A minibinder against the DUF2017 domain-containing protein of Corynebacterium bovis

The binder covers a mostly helical surface on the DUF2017 domain-containing protein of Corynebacterium bovis. One side of this site offers an isoleucine and a loop bearing two phenylalanines. A polar stretch presents asparagines and arginines, and a helix near the C-terminus runs from a glutamine and an aspartate into a patch of leucine and methionines. All structures and binding outcomes described here are computed, and none has been measured.

Target sequence: MKPWTRKSGIMRGTRFQTVLEPLEREMLGDSAATISDHLMERVRTAPKDELSELTGMTPGHAEPPADPGLARLLPSFFREGDEEVEGEAALTRQLTETDIIREKLRNLRLIGDRLGPDGSVAVTLGPEEARVWLGAVNDVRNYHAAQLDRFREELGPDSEQVQAADNYLEWLGFHQDSLLTAMMGELP

Starting binder, 65 residues: MSDEKISAPDFVTGQSLADMLKTYPKGSPIYEKLLKYIASNPELREILDNIDDLPEEIKEEIRSL

Here is the predicted structure of the unmutated complex.
Amino acid sequence: MKPWTRKSGIMRGTRFQTVLEPLEREMLGDSAATISDHLMERVRTAPKDELSELTGMTPGHAEPPADPGLARLLPSFFREGDEEVEGEAALTRQLTETDIIREKLRNLRLIGDRLGPDGSVAVTLGPEEARVWLGAVNDVRNYHAAQLDRFREELGPDSEQVQAADNYLEWLGFHQDSLLTAMMGELP
Amino acid sequence: MSDEKISAPDFVTGQSLADMLKTYPKGSPIYEKLLKYIASNPELREILDNIDDLPEEIKEEIRSL
Repeated sequence: MKPWTRKSGIMRGTRFQTVLEPLEREMLGDSAATISDHLMERVRTAPKDELSELTGMTPGHAEPPADPGLARLLPSFFREGDEEVEGEAALTRQLTETDIIREKLRNLRLIGDRLGPDGSVAVTLGPEEARVWLGAVNDVRNYHAAQLDRFREELGPDSEQVQAADNYLEWLGFHQDSLLTAMMGELP
Repeated sequence: MSDEKISAPDFVTGQSLADMLKTYPKGSPIYEKLLKYIASNPELREILDNIDDLPEEIKEEIRSL
């Protein structure tokens, strides 16, 4: 696996570059697409109410997602202590979740767009795109980690599937860490 | 409306940074770099100050930089 590298030049602004191996490209691209599909399905299945139709808003669900991966990405929009005001928490989710999902979808789309149709990818990002990529990878990591906790309960920690998922999480951590290191503009 | 005026982009940014701060070993080189990155950006400092899911101890570290 290759780290991200910071590039700066007189004729070009700061860029961040890496090269993904074919398997790394496939796994990250598939993860981004899968999470995007689940997020889009959640938006599509949100019930519509009369108020949202009158205002032209796109309401979200009142209840948290049942899927552990989505639940990890879309936590309660109040602190845990707000359980005493459950109706308010549900309303806040309805009013805010769709916009949050759309932002996450926009971020994940950058990964899909840059991994392209070829089998291995040299990725080059500007500073703003690097911030977006960092956040999107963090979402992929959190989604996958939550699913892995379920898999450990169902399959046991020694299964090949759990071990492969653990290895992927470690790679995601490395990928994220190296990008942040490059973004900080290390002295020589 | 109780206590949120945070936009969706700001919420997503804050959630991501808070998750990373909780993930990295405290005191590690990458953790320190992340703190300095956040502290050097007034917008990011404000976003994280308003994220409830971030331990107050870490918020104080950011403020001290």

In the starting model, the binder's first helix sets A8, P9, F11 and V12 against the area formed by target F77, D99, I100, E103 and K104. Further along, binder Q15 hydrogen-bonds to target K104 and the L73 backbone, and binder D19 engages target R72 and N142. The second helix lays I30, K33, L34 and Y37 along the target helix carrying D177, L180 and M184. Each trial mutates the working design, meaning the best design so far, and is compared with it.

Trial 1. With S2R and Y24R, the binder is predicted to bind more tightly than the starting design. Binder Y24, in the loop after the first helix, hydrogen-bonds to target Q176 and D177. Arginine keeps the bond to Q176 and forms a salt bridge with D177, which may outweigh its closeness to the positive target R141. Nearby, binder T23 loses its hydrogen bond to that arginine. At the binder's N-terminus, S2 has no steady contact and R2 only grazes target F78. The salt bridge is a plausible explanation, but neither mutation is isolated here. Both enter the working design.

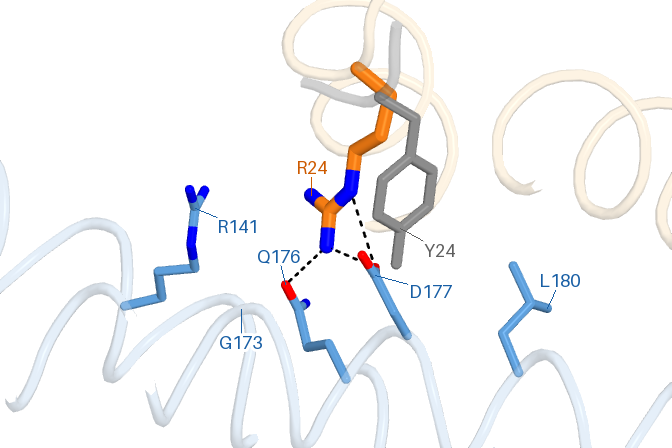
Y24R beside target R141, Q176 and D177, with the old side chain in gray, the new one in orange and target residues in blue. These views use one predicted model apiece and draw its polar contacts as dashes; the description keeps to bonds found in a majority of the models.

Trial 2. Binding-wise, the variant with F11Y and D52P is predicted to be about unchanged. In the first helix, tyrosine rests on target F77 and I100 as phenylalanine does, so the added hydroxyl seems to matter little. At binder loop position 52, proline gives up the aspartate's salt bridge with target R79 and lies against target F77. Neither mutation is kept.

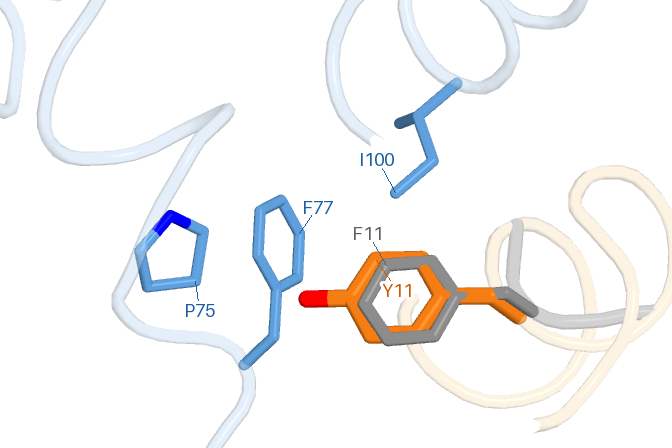
F11Y with target P75, F77 and I100.

Trial 3. Were the binder to take on D52P alone, the expected result would be no real change in binding. Proline again removes the salt bridge, this time touching target F78 and R79. Either that charge pair contributes little, as is common for salt bridges exposed to water, or the proline's packing compensates for it. The working design retains D52.

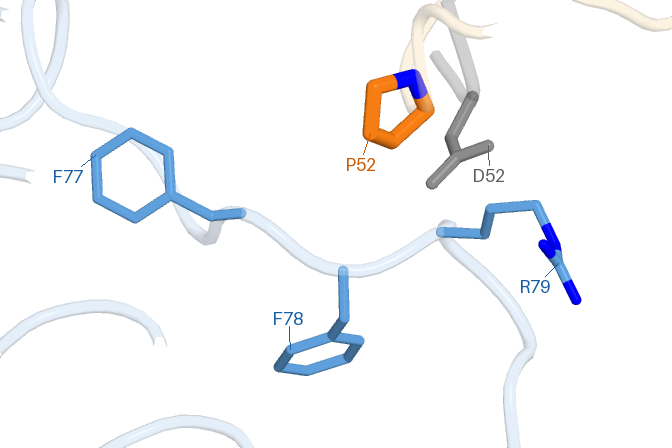
D52P with target F77, F78 and R79.

Trial 4. As a variant of the working design, K36W is predicted to be about as effective a binder. The lysine, in the second helix, only brushes target M184 and L187. Tryptophan settles against L187, while binder D52 loses its salt bridge with target R79. A larger hydrophobic contact at the edge of the site thus brings no evident net benefit, and K36 stays.

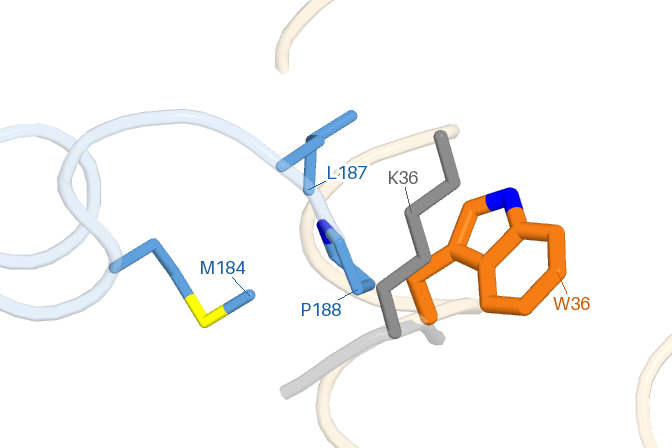
K36W with target M184, L187 and P188.

Trial 5. Once S16N and M20Q are introduced, binding is expected to decrease relative to the working design. Both lie in the first helix. Serine touches target N138, and asparagine adds a hydrogen bond to it and a contact with target G135. Methionine rests on target L134 and Q176, whereas glutamine leaves L134, hydrogen-bonds to Q176 and reaches target L180. The binder shifts, and its R24 loses the hydrogen bond to target Q176. Polar groups must shed water to enter an interface, and the new bonds may not repay that cost, though neither mutation can be singled out. Both are dropped.

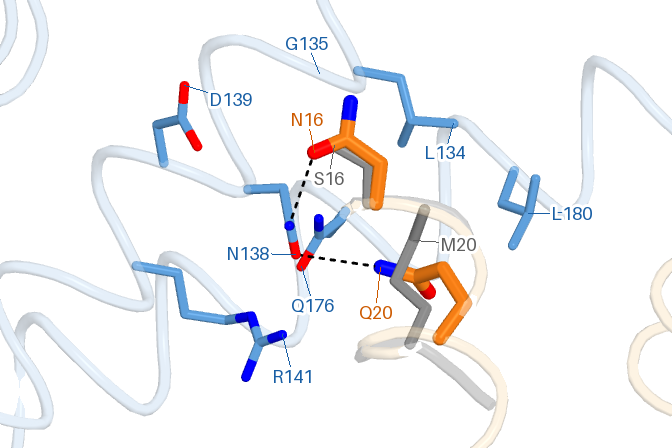
S16N and M20Q with target L134, G135, N138, Q176 and L180.

Trial 6. The I38V variant is predicted to keep roughly the affinity of the working design. Neither side chain at this second-helix position makes a lasting contact with the target. Valine is one carbon smaller and similarly branched, a change the binder appears to absorb. The working design keeps I38.

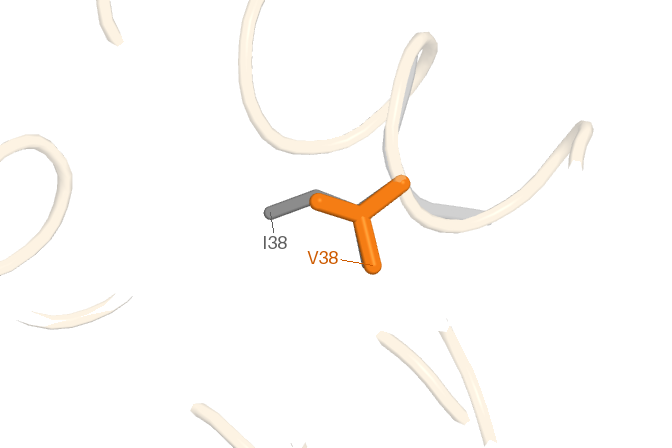
I38V, with no target residue near enough to be drawn.

Trial 7. With A8E and S16L, the binder is predicted to bind far more loosely than the working design. Binder A8, early in the first helix, fits against target D99 and I100, but glutamate holds no steady contact there. Leucine at position 16 keeps the serine's contact with target N138 and adds target L134. The binder shifts, pulling its P9 off target E103 and its F11 off target F77 and I100. Repulsion between the glutamate and the acidic target D99 and E103 could be responsible, as could the leucine's bulk. Neither is carried forward.

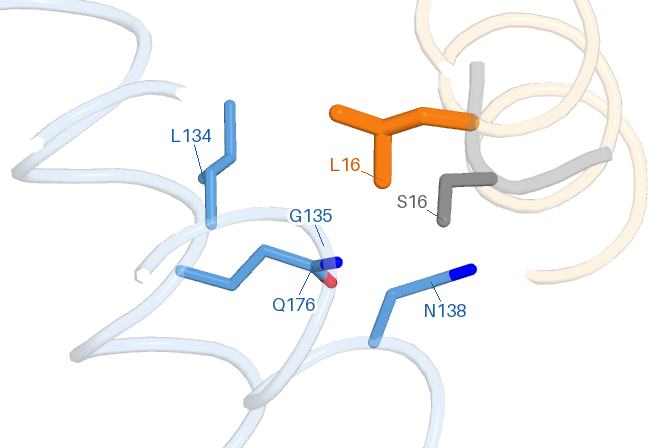
S16L with target L134, G135, N138 and Q176.

Trial 8. In predicted binding, the variant with A8R and K33Y is impaired. Arginine keeps the alanine's contacts, forms a salt bridge with target D99 and reaches target T96 and the L95 backbone. In the second helix, tyrosine trades the lysine's contact with target T181 for L180, M183, M184 and L187, including a hydrogen bond to the M183 backbone. Yet the binder moves: its M20 leaves target L134, and its L34 and Y37 leave target L180. One or both larger side chains may gain contacts at the expense of the overall fit. Both are set aside.

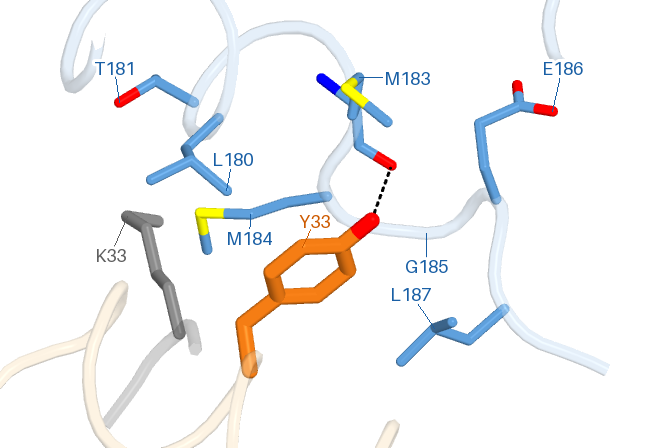
K33Y with target L180, T181, M183, M184 and L187.

Trial 9. Were the binder to take on A8L, the predicted result would be a large loss of binding. Leucine still touches target D99 and I100 and adds E103. However, binder F11 loses target I100, binder V12 loses target K104, and binder Q15 loses its hydrogen bond to the target L73 backbone. This single mutation suggests that alanine's small size lets the first helix sit close, a reading consistent with the paired trials that put glutamate and arginine here. A8 stays.

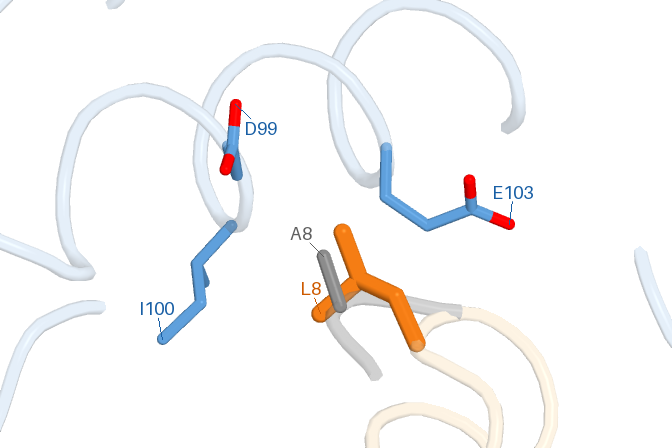
A8L with target D99, I100 and E103.

Trial 10. As a variant of the working design, R2M is computed to bind about equally well. Arginine at this N-terminal position only skims target F78, and methionine finds no stable partner. The positive charge here seems dispensable, which points indirectly to Y24R as the useful mutation in trial 1. The working design retains R2.

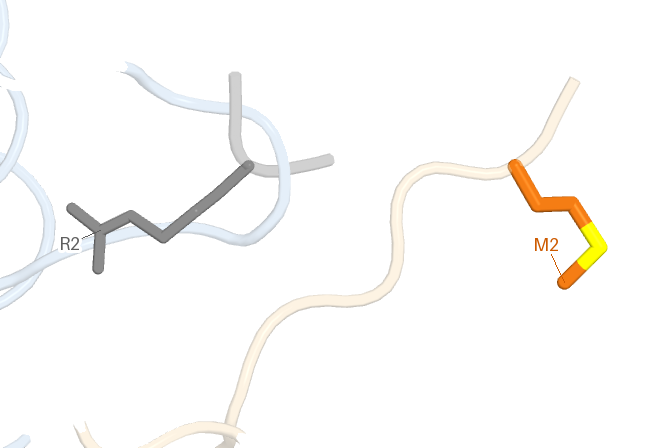
R2M, with the old binder laid onto the new pose and no target residue close enough to be drawn.

Trial 11. Once D19Y is introduced, binding is expected to fall sharply. Binder D19, in the first helix, hydrogen-bonds to target N142. The tyrosine variant cannot be placed on the target with confidence, so its contacts are unknown. A short acidic side chain plausibly suits this polar area near target R72 better than a bulky neutral ring. D19 is retained.

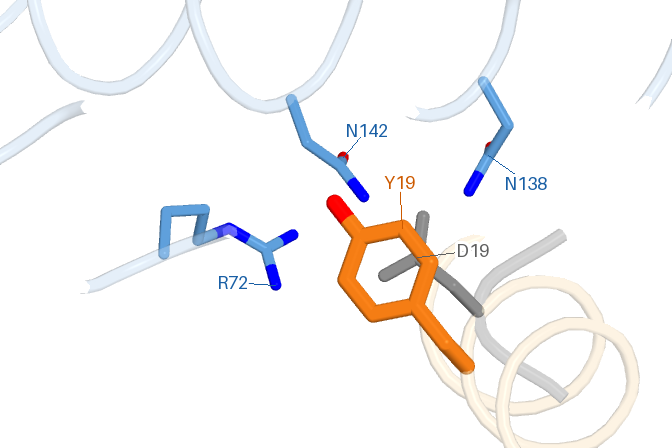
D19Y, with the variant laid onto the earlier design's pose beside target R72, N138 and N142.

Trial 12. The variant with V12M and I30S is predicted to lose a great deal of affinity. In the working design, V12 of the first helix lies against target E103 and K104, and I30 of the second against target D177 and L180. The variant has no reliable bound arrangement to inspect. The longer methionine might crowd the first site, or the small polar serine might leave the second poorly filled, but this trial cannot separate the two. Both are discarded.

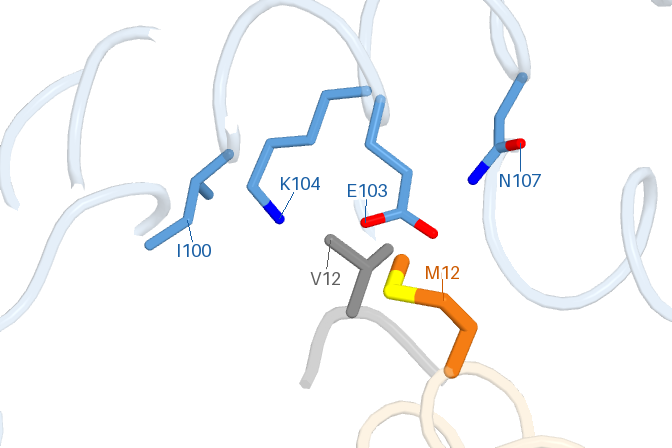
V12M with target I100, E103, K104 and N107.

Trial 13. With I51L, the binder is predicted to bind more tightly than the working design. Neither residue at this loop position makes steady contact with the target. Elsewhere, binder T13 gains packing and a hydrogen bond with target R131, binder D52 gains target S76 but loses its salt bridge with R79, and binder M20 leaves target L134. Leucine may subtly alter the binder's own packing, but the contacts do not establish a cause. I51L joins S2R and Y24R in the working design.

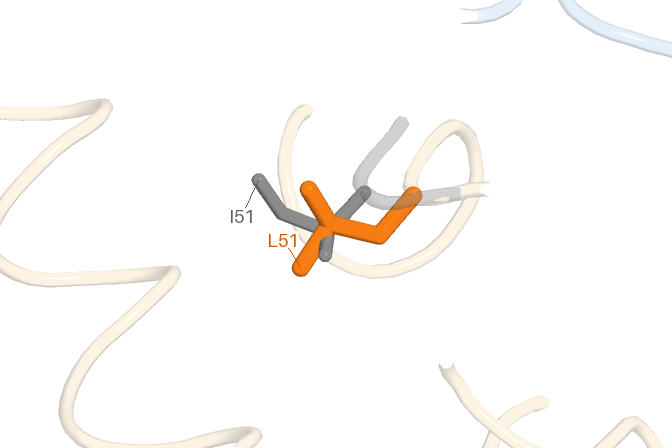
I51L, with the old binder laid onto the new pose and no target residue within drawing range.

Trial 14. Binding-wise, the I30L variant is predicted to be severely impaired. The isoleucine, in the second helix, now touches only target D177, while leucine also reaches target L180 and T181. Binder M20 regains target L134, but binder T13 loses target R131 and binder K33 loses target T181. These exchanges do not readily explain so large a drop. Isoleucine's particular shape may matter, which would also fit the trial containing I30S. I30 stays.

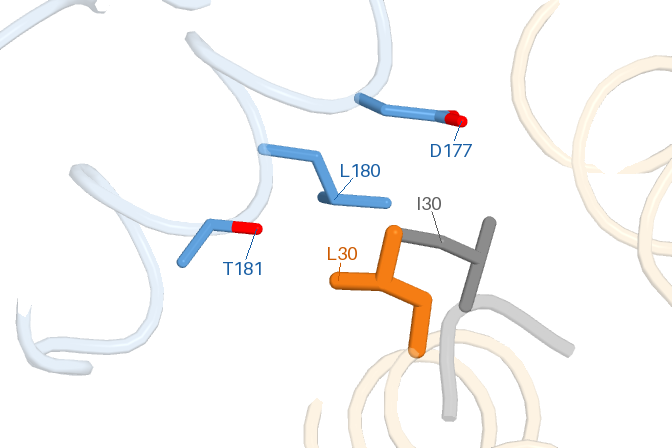
I30L with target D177, L180 and T181.

Trial 15. Were the binder to take on I6V, the expected result would be a loss of binding. Binder I6, in the loop before the first helix, makes glancing contact with target T96, and the shorter valine has no steady contact. Binder T13 loses target R131 and binder D52 loses target S76, while binder M20 regains target L134. This undoes several changes that accompanied I51L, so the effect may be indirect. The mutation is not kept.

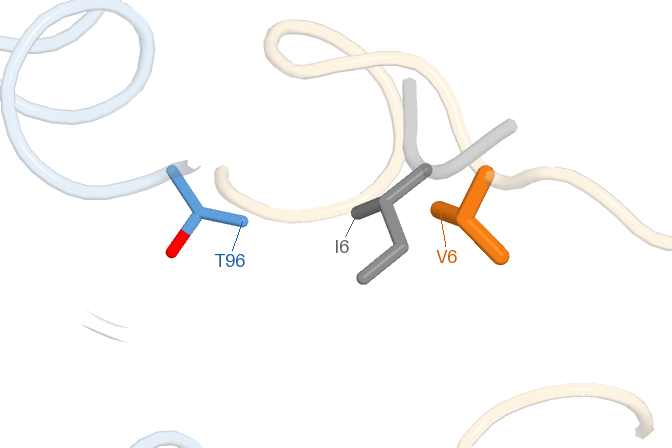
I6V with target T96.

The best design overall is that of trial 13, carrying S2R, Y24R and I51L. It is predicted to bind far better than the starting design, and its interface is modelled with confidence.

Final binder: MRDEKISAPDFVTGQSLADMLKTRPKGSPIYEKLLKYIASNPELREILDNLDDLPEEIKEEIRSL

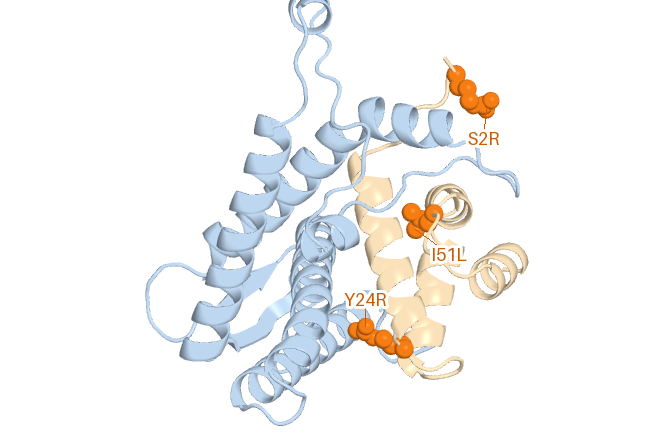
The whole final complex, with the target in pale blue, the binder in pale orange and the S2R, Y24R and I51L side chains as orange spheres.

The predictions favor a binder whose first helix sits close to this target. That means a small alanine at binder position 8 beside target D99, and an aromatic ring at 11 against target F77 and I100, with binder P9 and V12 resting on target E103. Polar residues carry the middle of the interface: binder T13 bonds to target R131, binder Q15 to target K104 and the L73 backbone, and binder D19 to target N138 and N142. Arginine appears well suited to binder position 24, facing target Q176 and D177. The second helix favors isoleucine at 30, with binder L34 and Y37 covering the hydrophobic patch of target L180, M183 and M184. Leucine is preferred to isoleucine at binder position 51 despite making no steady contact.

The substitutions tried at binder positions 36, 38 and 52 make little predicted difference, as does R2M. The predictions disfavor bulk at binder position 8, tyrosine at 19, and even the conservative I30L and I6V. The replacements tried for binder V12, S16, M20 and K33 also deserve caution, although they were tested only in pairs. Above all, the predictions favor preserving the fit of both helices over adding contacts at any one side chain.